# Antibody variants against a Vibrionaceae porin

This site on a porin from Vibrionaceae poses a mixed chemical problem. A helix sets charged side chains among aliphatic ones, while neighbouring strands present a tryptophan and polar backbone groups. A binder has to cover the nonpolar surface while compensating the polar groups for the water they lose.

Target: MRIEFNIFKSNTQWGVTTHQMNSDILLRNVLTKGKVSDLNLQFSYDEHTSKGTIANSSNQIIGDFLVSF

Starting antibody Fv: VH: QVQLVQSGAEVKKPGASVKVSCKGSGYGSTGVFIHWVRQAPGQRLEWIGEILPAKSSTYYNQKFKGRVTLTVDISASTAYMELSSLRSEDTAVYYCARSDLSDISLLVFDVWGQGTLVTVSS VL: DVVMTQSPLSLPVTPGEPASISCRSSQSLRNGGFKEELNWYLQKPGQSPQLLIYGVSNRASGVPDRFSGSGSGTDFTLKISRVEAEDVGVYYCMQDTVDPITFGQGTKVEIK

Numbering is sequential along each chain. All structures and binding effects here are predictions, not measurements, and may be mistaken.

In the starting model, target Arg28 forms salt bridges with heavy-chain Glu50 and light-chain Asp96 and Asp99. Heavy-chain Phe33, Leu101 and Leu107 surround target Thr32, and CDR-L1 lies against the strands. This design is the initial running best.

## Design 1: light-chain E37Y

Light-chain E37Y, in CDR-L1, is predicted to be neutral. The glutamate's salt bridge to target Lys33 gives way to tyrosine packing against the same lysine, and light-chain Phe34 loses contact with target Trp14. The new packing may offset these losses. The edit is not kept.

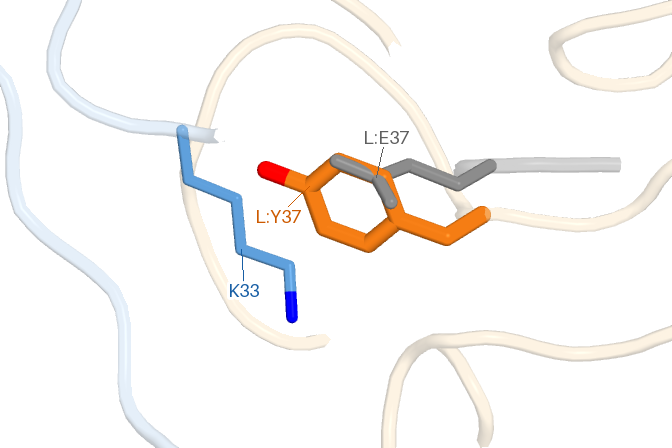
Light-chain E37Y beside target Lys33, with the old side chain gray, the new one orange and the target blue. Throughout, dashed lines are the polar contacts of just the one model drawn; the discussion ignores those that don't recur across predictions.

## Design 2: heavy-chain Y59W

With heavy-chain Y59W in CDR-H2, predicted affinity is essentially unchanged. Tryptophan covers target Ile25 and Arg28 as tyrosine does and also reaches Gln20. The larger ring brings no evident advantage, so the start remains the running best.

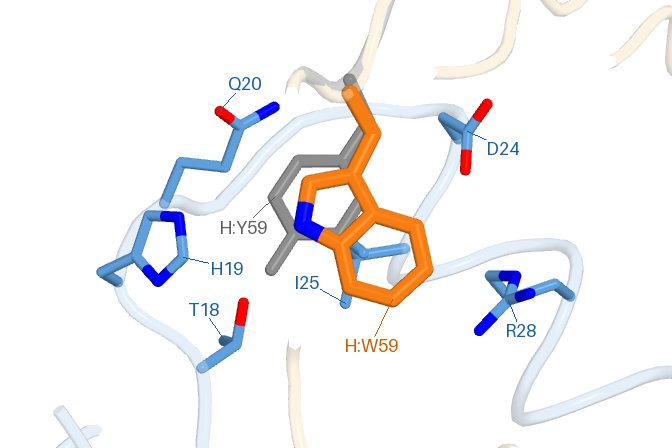
Heavy-chain Y59W near target Gln20, Ile25 and Arg28, with the old binder laid onto the new pose.

## Design 3: light-chain F34Y and D99Y

Combining light-chain F34Y in CDR-L1 with D99Y in CDR-L3 is predicted to be strongly deleterious. Beforehand, Phe34 rests on target Thr12, Trp14 and Lys33, and Asp99 pairs with target Arg28. The variant cannot be placed reliably on the target, leaving no new contacts to interpret. Both edits are dropped.

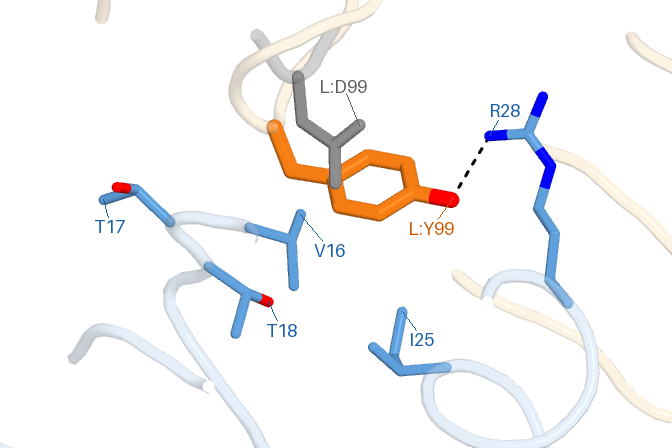
Light-chain D99Y with target Val16, Ile25 and Arg28.

## Design 4: heavy-chain S105I and light-chain N31D

Heavy-chain S105I in CDR-H3 and light-chain N31D in CDR-L1 leave predicted affinity about level. Ile105, like the serine, only grazes the target. Asn31 contacts target Trp14 and hydrogen-bonds to the Gly15 backbone, whereas Asp31 forms a salt bridge with target Lys33.

The pose shifts: heavy-chain Phe33 moves from target Thr32 to Asp24 and Arg28, and target Asp24 loses its bond to heavy-chain Ser57 while nearing the like charge of Glu50. Gains and losses appear to cancel, and neither edit is kept.

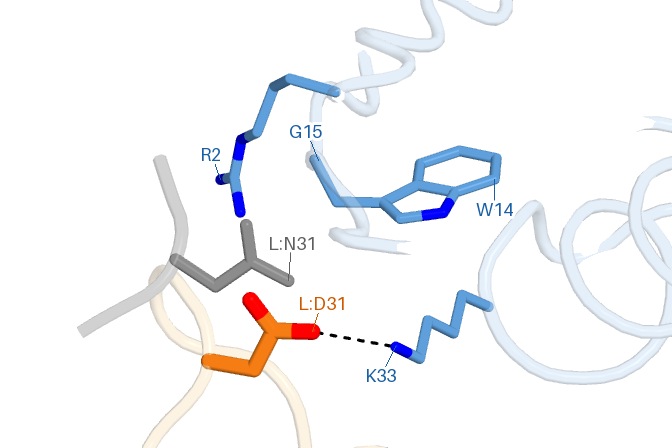
Light-chain N31D with target Trp14, Gly15 and Lys33.

## Design 5: light-chain F34Y

On its own, light-chain F34Y is predicted to be neutral and is not retained. The ring still meets target Trp14 and Lys33, though no longer Thr12. This suggests that the penalty in design 3 comes from D99Y or from the combination.

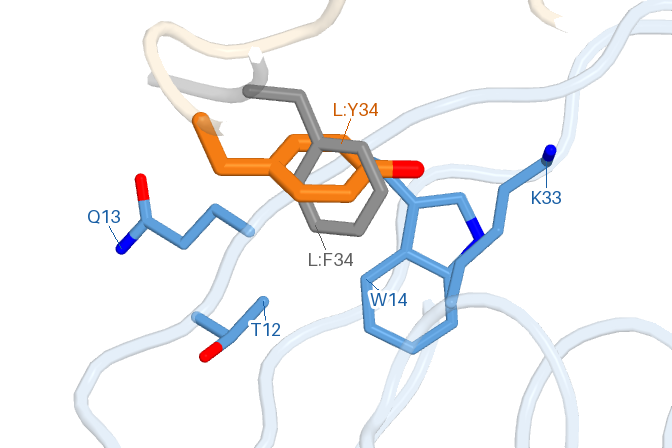
Light-chain F34Y with target Thr12, Trp14 and Lys33.

## Design 6: heavy-chain T30G and light-chain G33N

With heavy-chain T30G in CDR-H1 and light-chain G33N in CDR-L1, predicted affinity is much higher. Where Gly33 only brushes target Gln13, Asn33 hydrogen-bonds to the backbone of target Asn11 and Gln13, and its own backbone pairs with that of Gln13. Gly30 gives up most of threonine's contact with target Leu39. An amide satisfying strand backbone groups is a plausible cause, although neither edit is isolated. This becomes the running best.

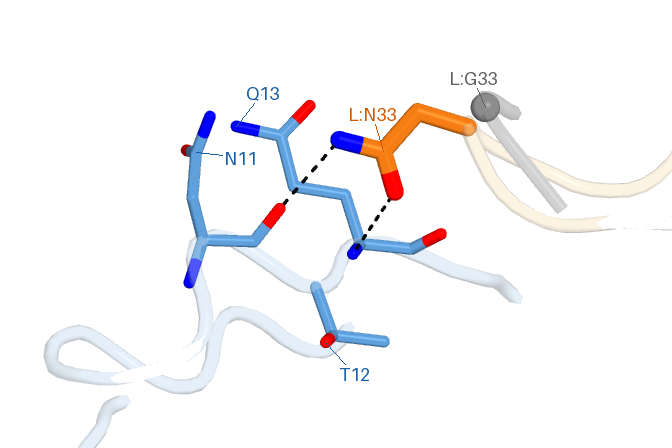
Light-chain G33N with target Asn11, Thr12 and Gln13.

## Design 7: heavy-chain T58S and light-chain N33D

Heavy-chain T58S in CDR-H2, paired with light-chain N33D, gives much lower predicted affinity. Position 58 hardly engages target Asp24 either way. Asp33 keeps the bonds to target Gln13 but loses the Asn11 backbone, perhaps because a carboxylate cannot donate a hydrogen bond. Contacts also change elsewhere, with light-chain Asn31 leaving target Trp14. The pair is rejected.

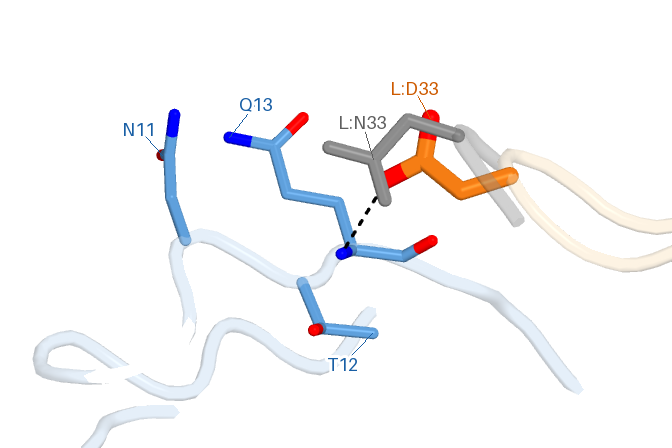
Light-chain N33D with target Asn11, Thr12 and Gln13.

## Design 8: heavy-chain E50L and T58R

The CDR-H2 edits heavy-chain E50L and T58R are predicted to be highly deleterious and are discarded. Leucine cannot reproduce the Glu50 salt bridge to target Arg28, and arginine adds positive charge to the loop facing it. Charge mismatch is only a conjecture, since the model settles on no dependable pose.

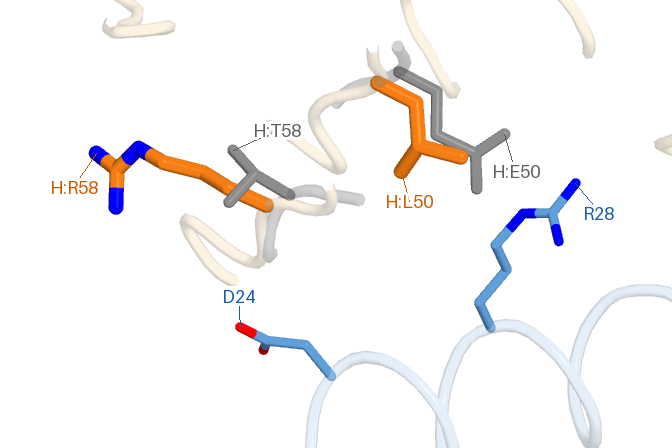
Heavy-chain E50L and T58R with target Asp24 and Arg28.

## Design 9: light-chain D96A

Light-chain D96A, in CDR-L3, makes little difference to predicted affinity. Alanine forfeits the salt bridge to target Arg28 but preserves the backbone hydrogen bond to target Lys33. The other acids around Arg28 probably make this carboxylate dispensable. Design 6 remains the running best.

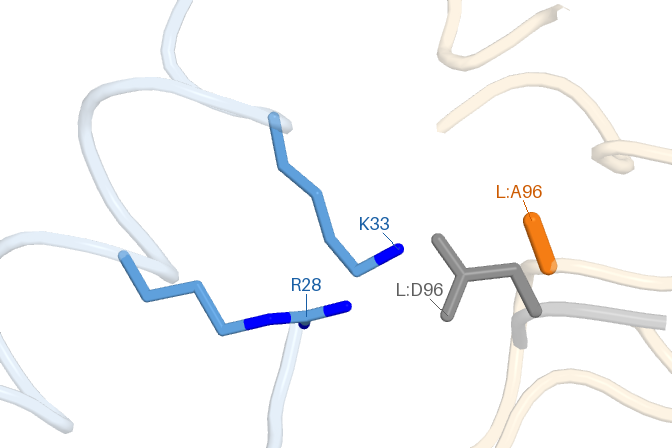
Light-chain D96A with target Arg28 and Lys33.

## Design 10: light-chain F34V

Light-chain F34V is predicted to be beneficial. Valine stays on target Trp14 and releases Thr12 and Lys33, while light-chain Asn33 now settles against target Thr12. The smaller side chain may let its neighbour fit the strand more closely. The edit joins the running best.

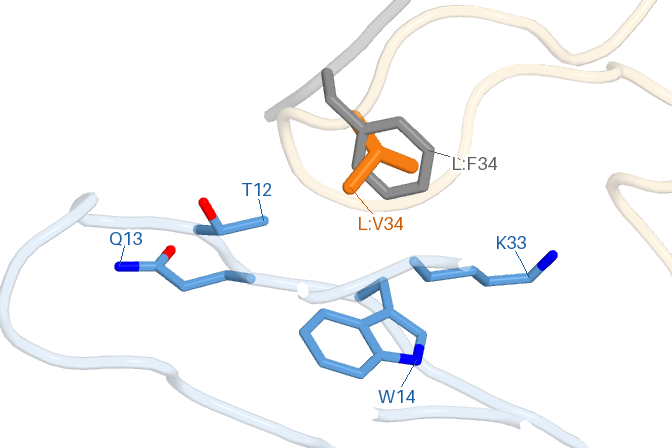
Light-chain F34V with target Thr12, Trp14 and Lys33.

## Design 11: light-chain D96A and V98H

When light-chain D96A accompanies V98H in CDR-L3, predicted affinity is higher. Ala96 again loses the salt bridge to target Arg28 and keeps its backbone bond to target Lys33. Neither valine nor histidine at 98 touches the target consistently, so the contacts do not explain the gain. D96A alone is neutral on an earlier background, which hints at a role for His98 without isolating it. Both edits carry forward.

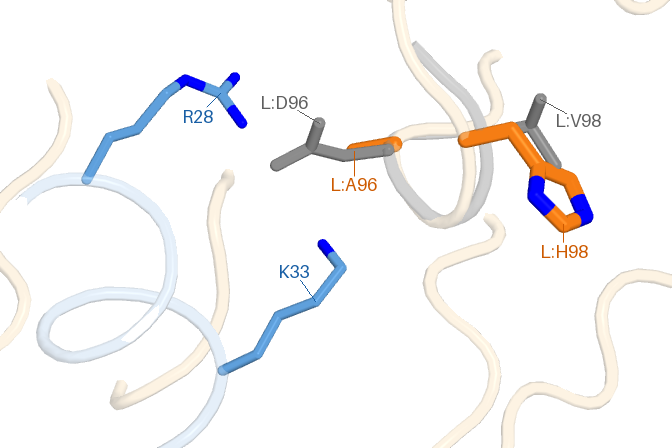
Light-chain D96A and V98H with target Arg28 and Lys33.

## Design 12: heavy-chain S57N and light-chain D99P

Together, heavy-chain S57N in CDR-H2 and light-chain D99P are predicted to be neutral. Serine's hydrogen bond to target Asp24 becomes an asparagine bond to that residue's backbone, with packing against Asp24 and Leu27. Pro99 trades the salt bridge with target Arg28 for contact with Val16. Added packing may balance the lost charge pair. Design 11 remains the running best.

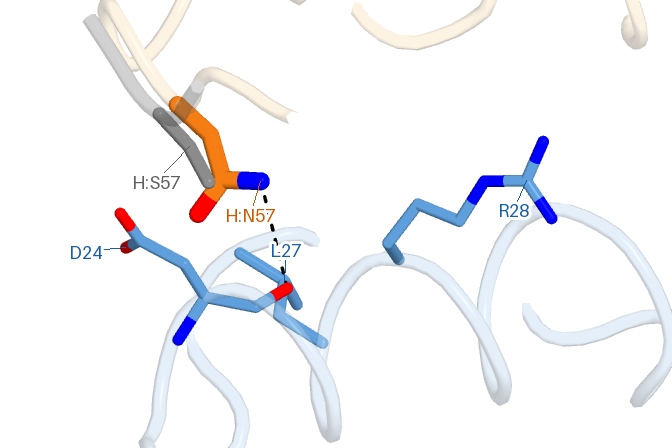
Heavy-chain S57N with target Asp24, Leu27 and Arg28.

## Design 13: heavy-chain T58I and light-chain N33M

With heavy-chain T58I and light-chain N33M, predicted affinity is far lower. Met33 retains contact with target Thr12 and the backbone pairing with Gln13, but its side chain cannot replace the amide's bonds to target Asn11 and Gln13. Ile58 gains a backbone bond to target Asp24, and packing along the helix rearranges. The missing amide is a likely cause, though position 58 changes too, as in design 7. Neither edit is kept.

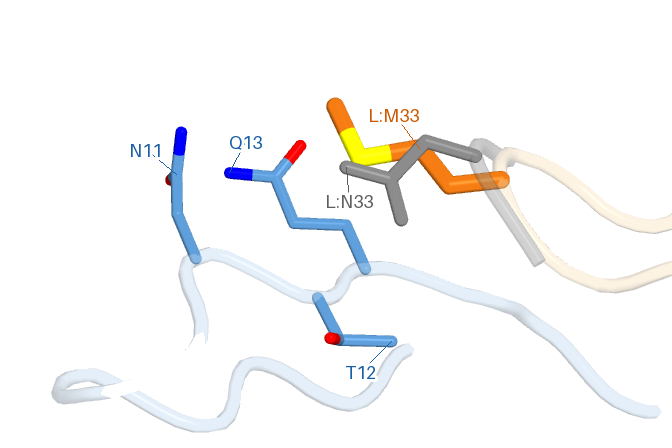
Light-chain N33M with target Asn11, Thr12 and Gln13.

## Design 14: heavy-chain K55E and light-chain N31R

Heavy-chain K55E in CDR-H2 plus light-chain N31R is predicted to be severely deleterious. In the running best, Lys55 lies against target Leu39 and hydrogen-bonds to Asn40, while Asn31 engages target Trp14 and Gly15. Charge reversal or arginine's bulk could disrupt these contacts, but the variant's pose is too uncertain to tell. Both edits are dropped.

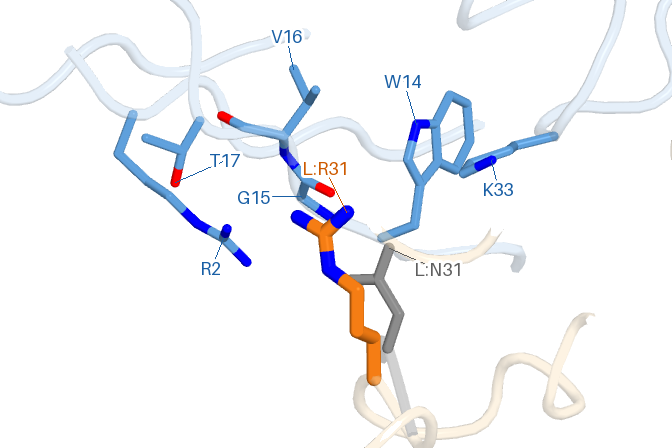
Light-chain N31R near target Trp14, Gly15 and Lys33, with the variant laid onto the earlier design's pose.

## Design 15: heavy-chain E50V and S57I

Heavy-chain E50V and S57I yield much lower predicted affinity and are set aside. Val50 loses the salt bridge and scarcely reaches target Arg28. Ile57 replaces a hydrogen bond to target Asp24 with packing against Asp24 and Leu27. Each charged target residue thus loses a polar partner, which may make it costlier to bury.

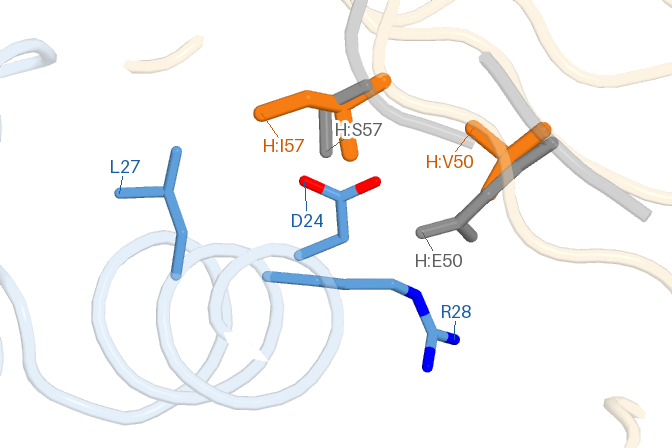
Heavy-chain S57I and E50V with target Asp24, Leu27 and Arg28.

## Design 16: heavy-chain Y59I

After heavy-chain Y59I, predicted affinity is about the same. Isoleucine maintains contact with target Ile25 and Arg28 and adds Asp24, although light-chain Asp99 loses its salt bridge. An aromatic ring appears unnecessary here. The running best is unchanged.

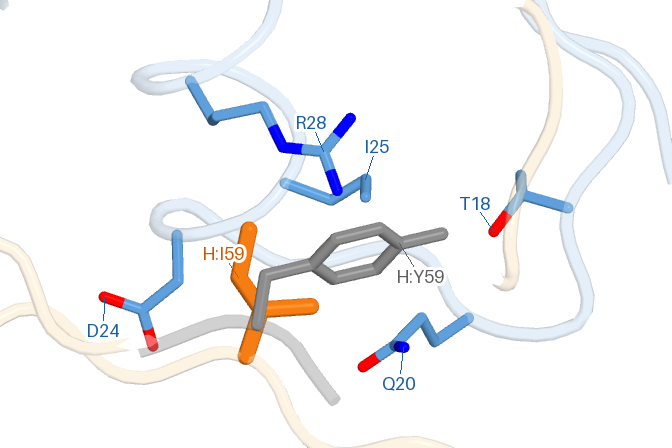
Heavy-chain Y59I with target Asp24, Ile25 and Arg28.

## Design 17: heavy-chain L107Q and light-chain D99Q

Heavy-chain L107Q in CDR-H3 with light-chain D99Q is predicted to be neutral. Gln107 preserves leucine's contact with target Thr32 and adds a hydrogen bond to Arg28. Gln99 exchanges the salt bridge for packing against target Val16 and Arg28. The new contacts may compensate for the lost charge, and the pair is not adopted.

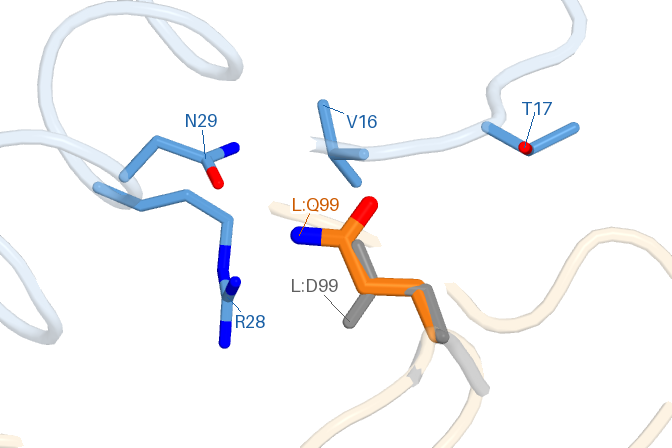
Light-chain D99Q with target Val16, Arg28 and Asn29.

## Design 18: heavy-chain Y59D and L107H

For heavy-chain Y59D and L107H, predicted affinity is far lower. Asp59 still touches target Arg28 but loses Ile25, while His107 stays on target Thr32. New hydrogen bonds reach target Arg28 from heavy-chain Ser57 and Thr58, and its bridge to light-chain Asp99 breaks. Lost nonpolar cover on target Ile25 may be responsible, though histidine could contribute. Neither edit is kept.

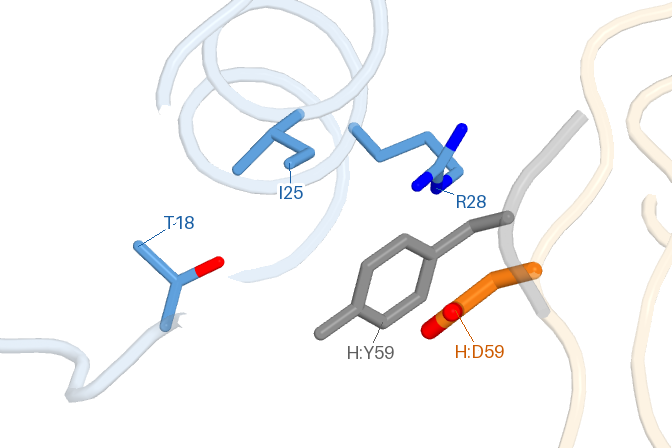
Heavy-chain Y59D with target Thr18, Ile25 and Arg28.

## The overall best design

Design 11 ranks highest, with a confidently modelled interface and much higher predicted affinity than the start. It carries heavy-chain T30G and light-chain G33N, F34V, D96A and V98H.

Final sequence: VH: QVQLVQSGAEVKKPGASVKVSCKGSGYGSGGVFIHWVRQAPGQRLEWIGEILPAKSSTYYNQKFKGRVTLTVDISASTAYMELSSLRSEDTAVYYCARSDLSDISLLVFDVWGQGTLVTVSS VL: DVVMTQSPLSLPVTPGEPASISCRSSQSLRNGNVKEELNWYLQKPGQSPQLLIYGVSNRASGVPDRFSGSGSGTDFTLKISRVEAEDVGVYYCMQATHDPITFGQGTKVEIK

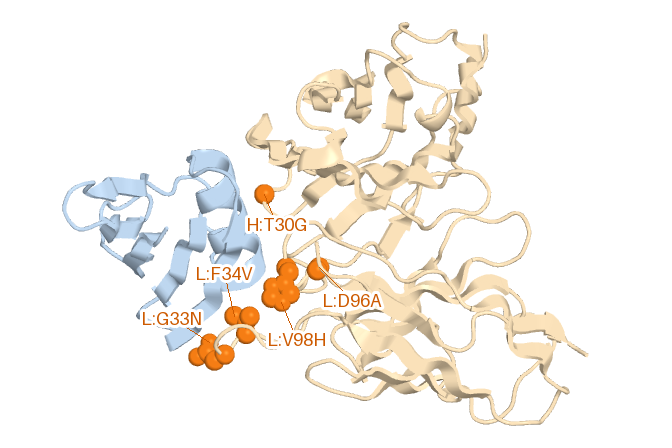
The final complex, with the target pale blue, the binder pale orange and side chains that differ from the start as orange spheres.

## What this target wants

Along the strands, the predictions favor compact side chains that satisfy the target backbone: light-chain Asn33 at target Asn11 and Gln13, and light-chain Asn31 at target Gly15, though aspartate at 31 is tolerated in a shifted pose. Beside target Trp14, light-chain position 34 does better with valine than with phenylalanine.

On the helix, they favor heavy-chain Glu50 opposite target Arg28, a hydrogen-bonding residue at heavy-chain 57 for target Asp24, and an aromatic or aliphatic residue at heavy-chain 59 over target Ile25. Heavy-chain Phe33, Leu101 and Leu107 cover target Thr32, and heavy-chain Lys55 reaches target Leu39 and Asn40. The light-chain acids at 37, 96 and 99 each appear replaceable.

The predictions argue against aliphatic residues at heavy-chain 50, acids at heavy-chain 55 or 59, arginine at light-chain 31, tyrosine at light-chain 99, and loss of the light-chain Asn33 amide. Each of these cautions rests on paired edits, so the blame on any single position remains an inference.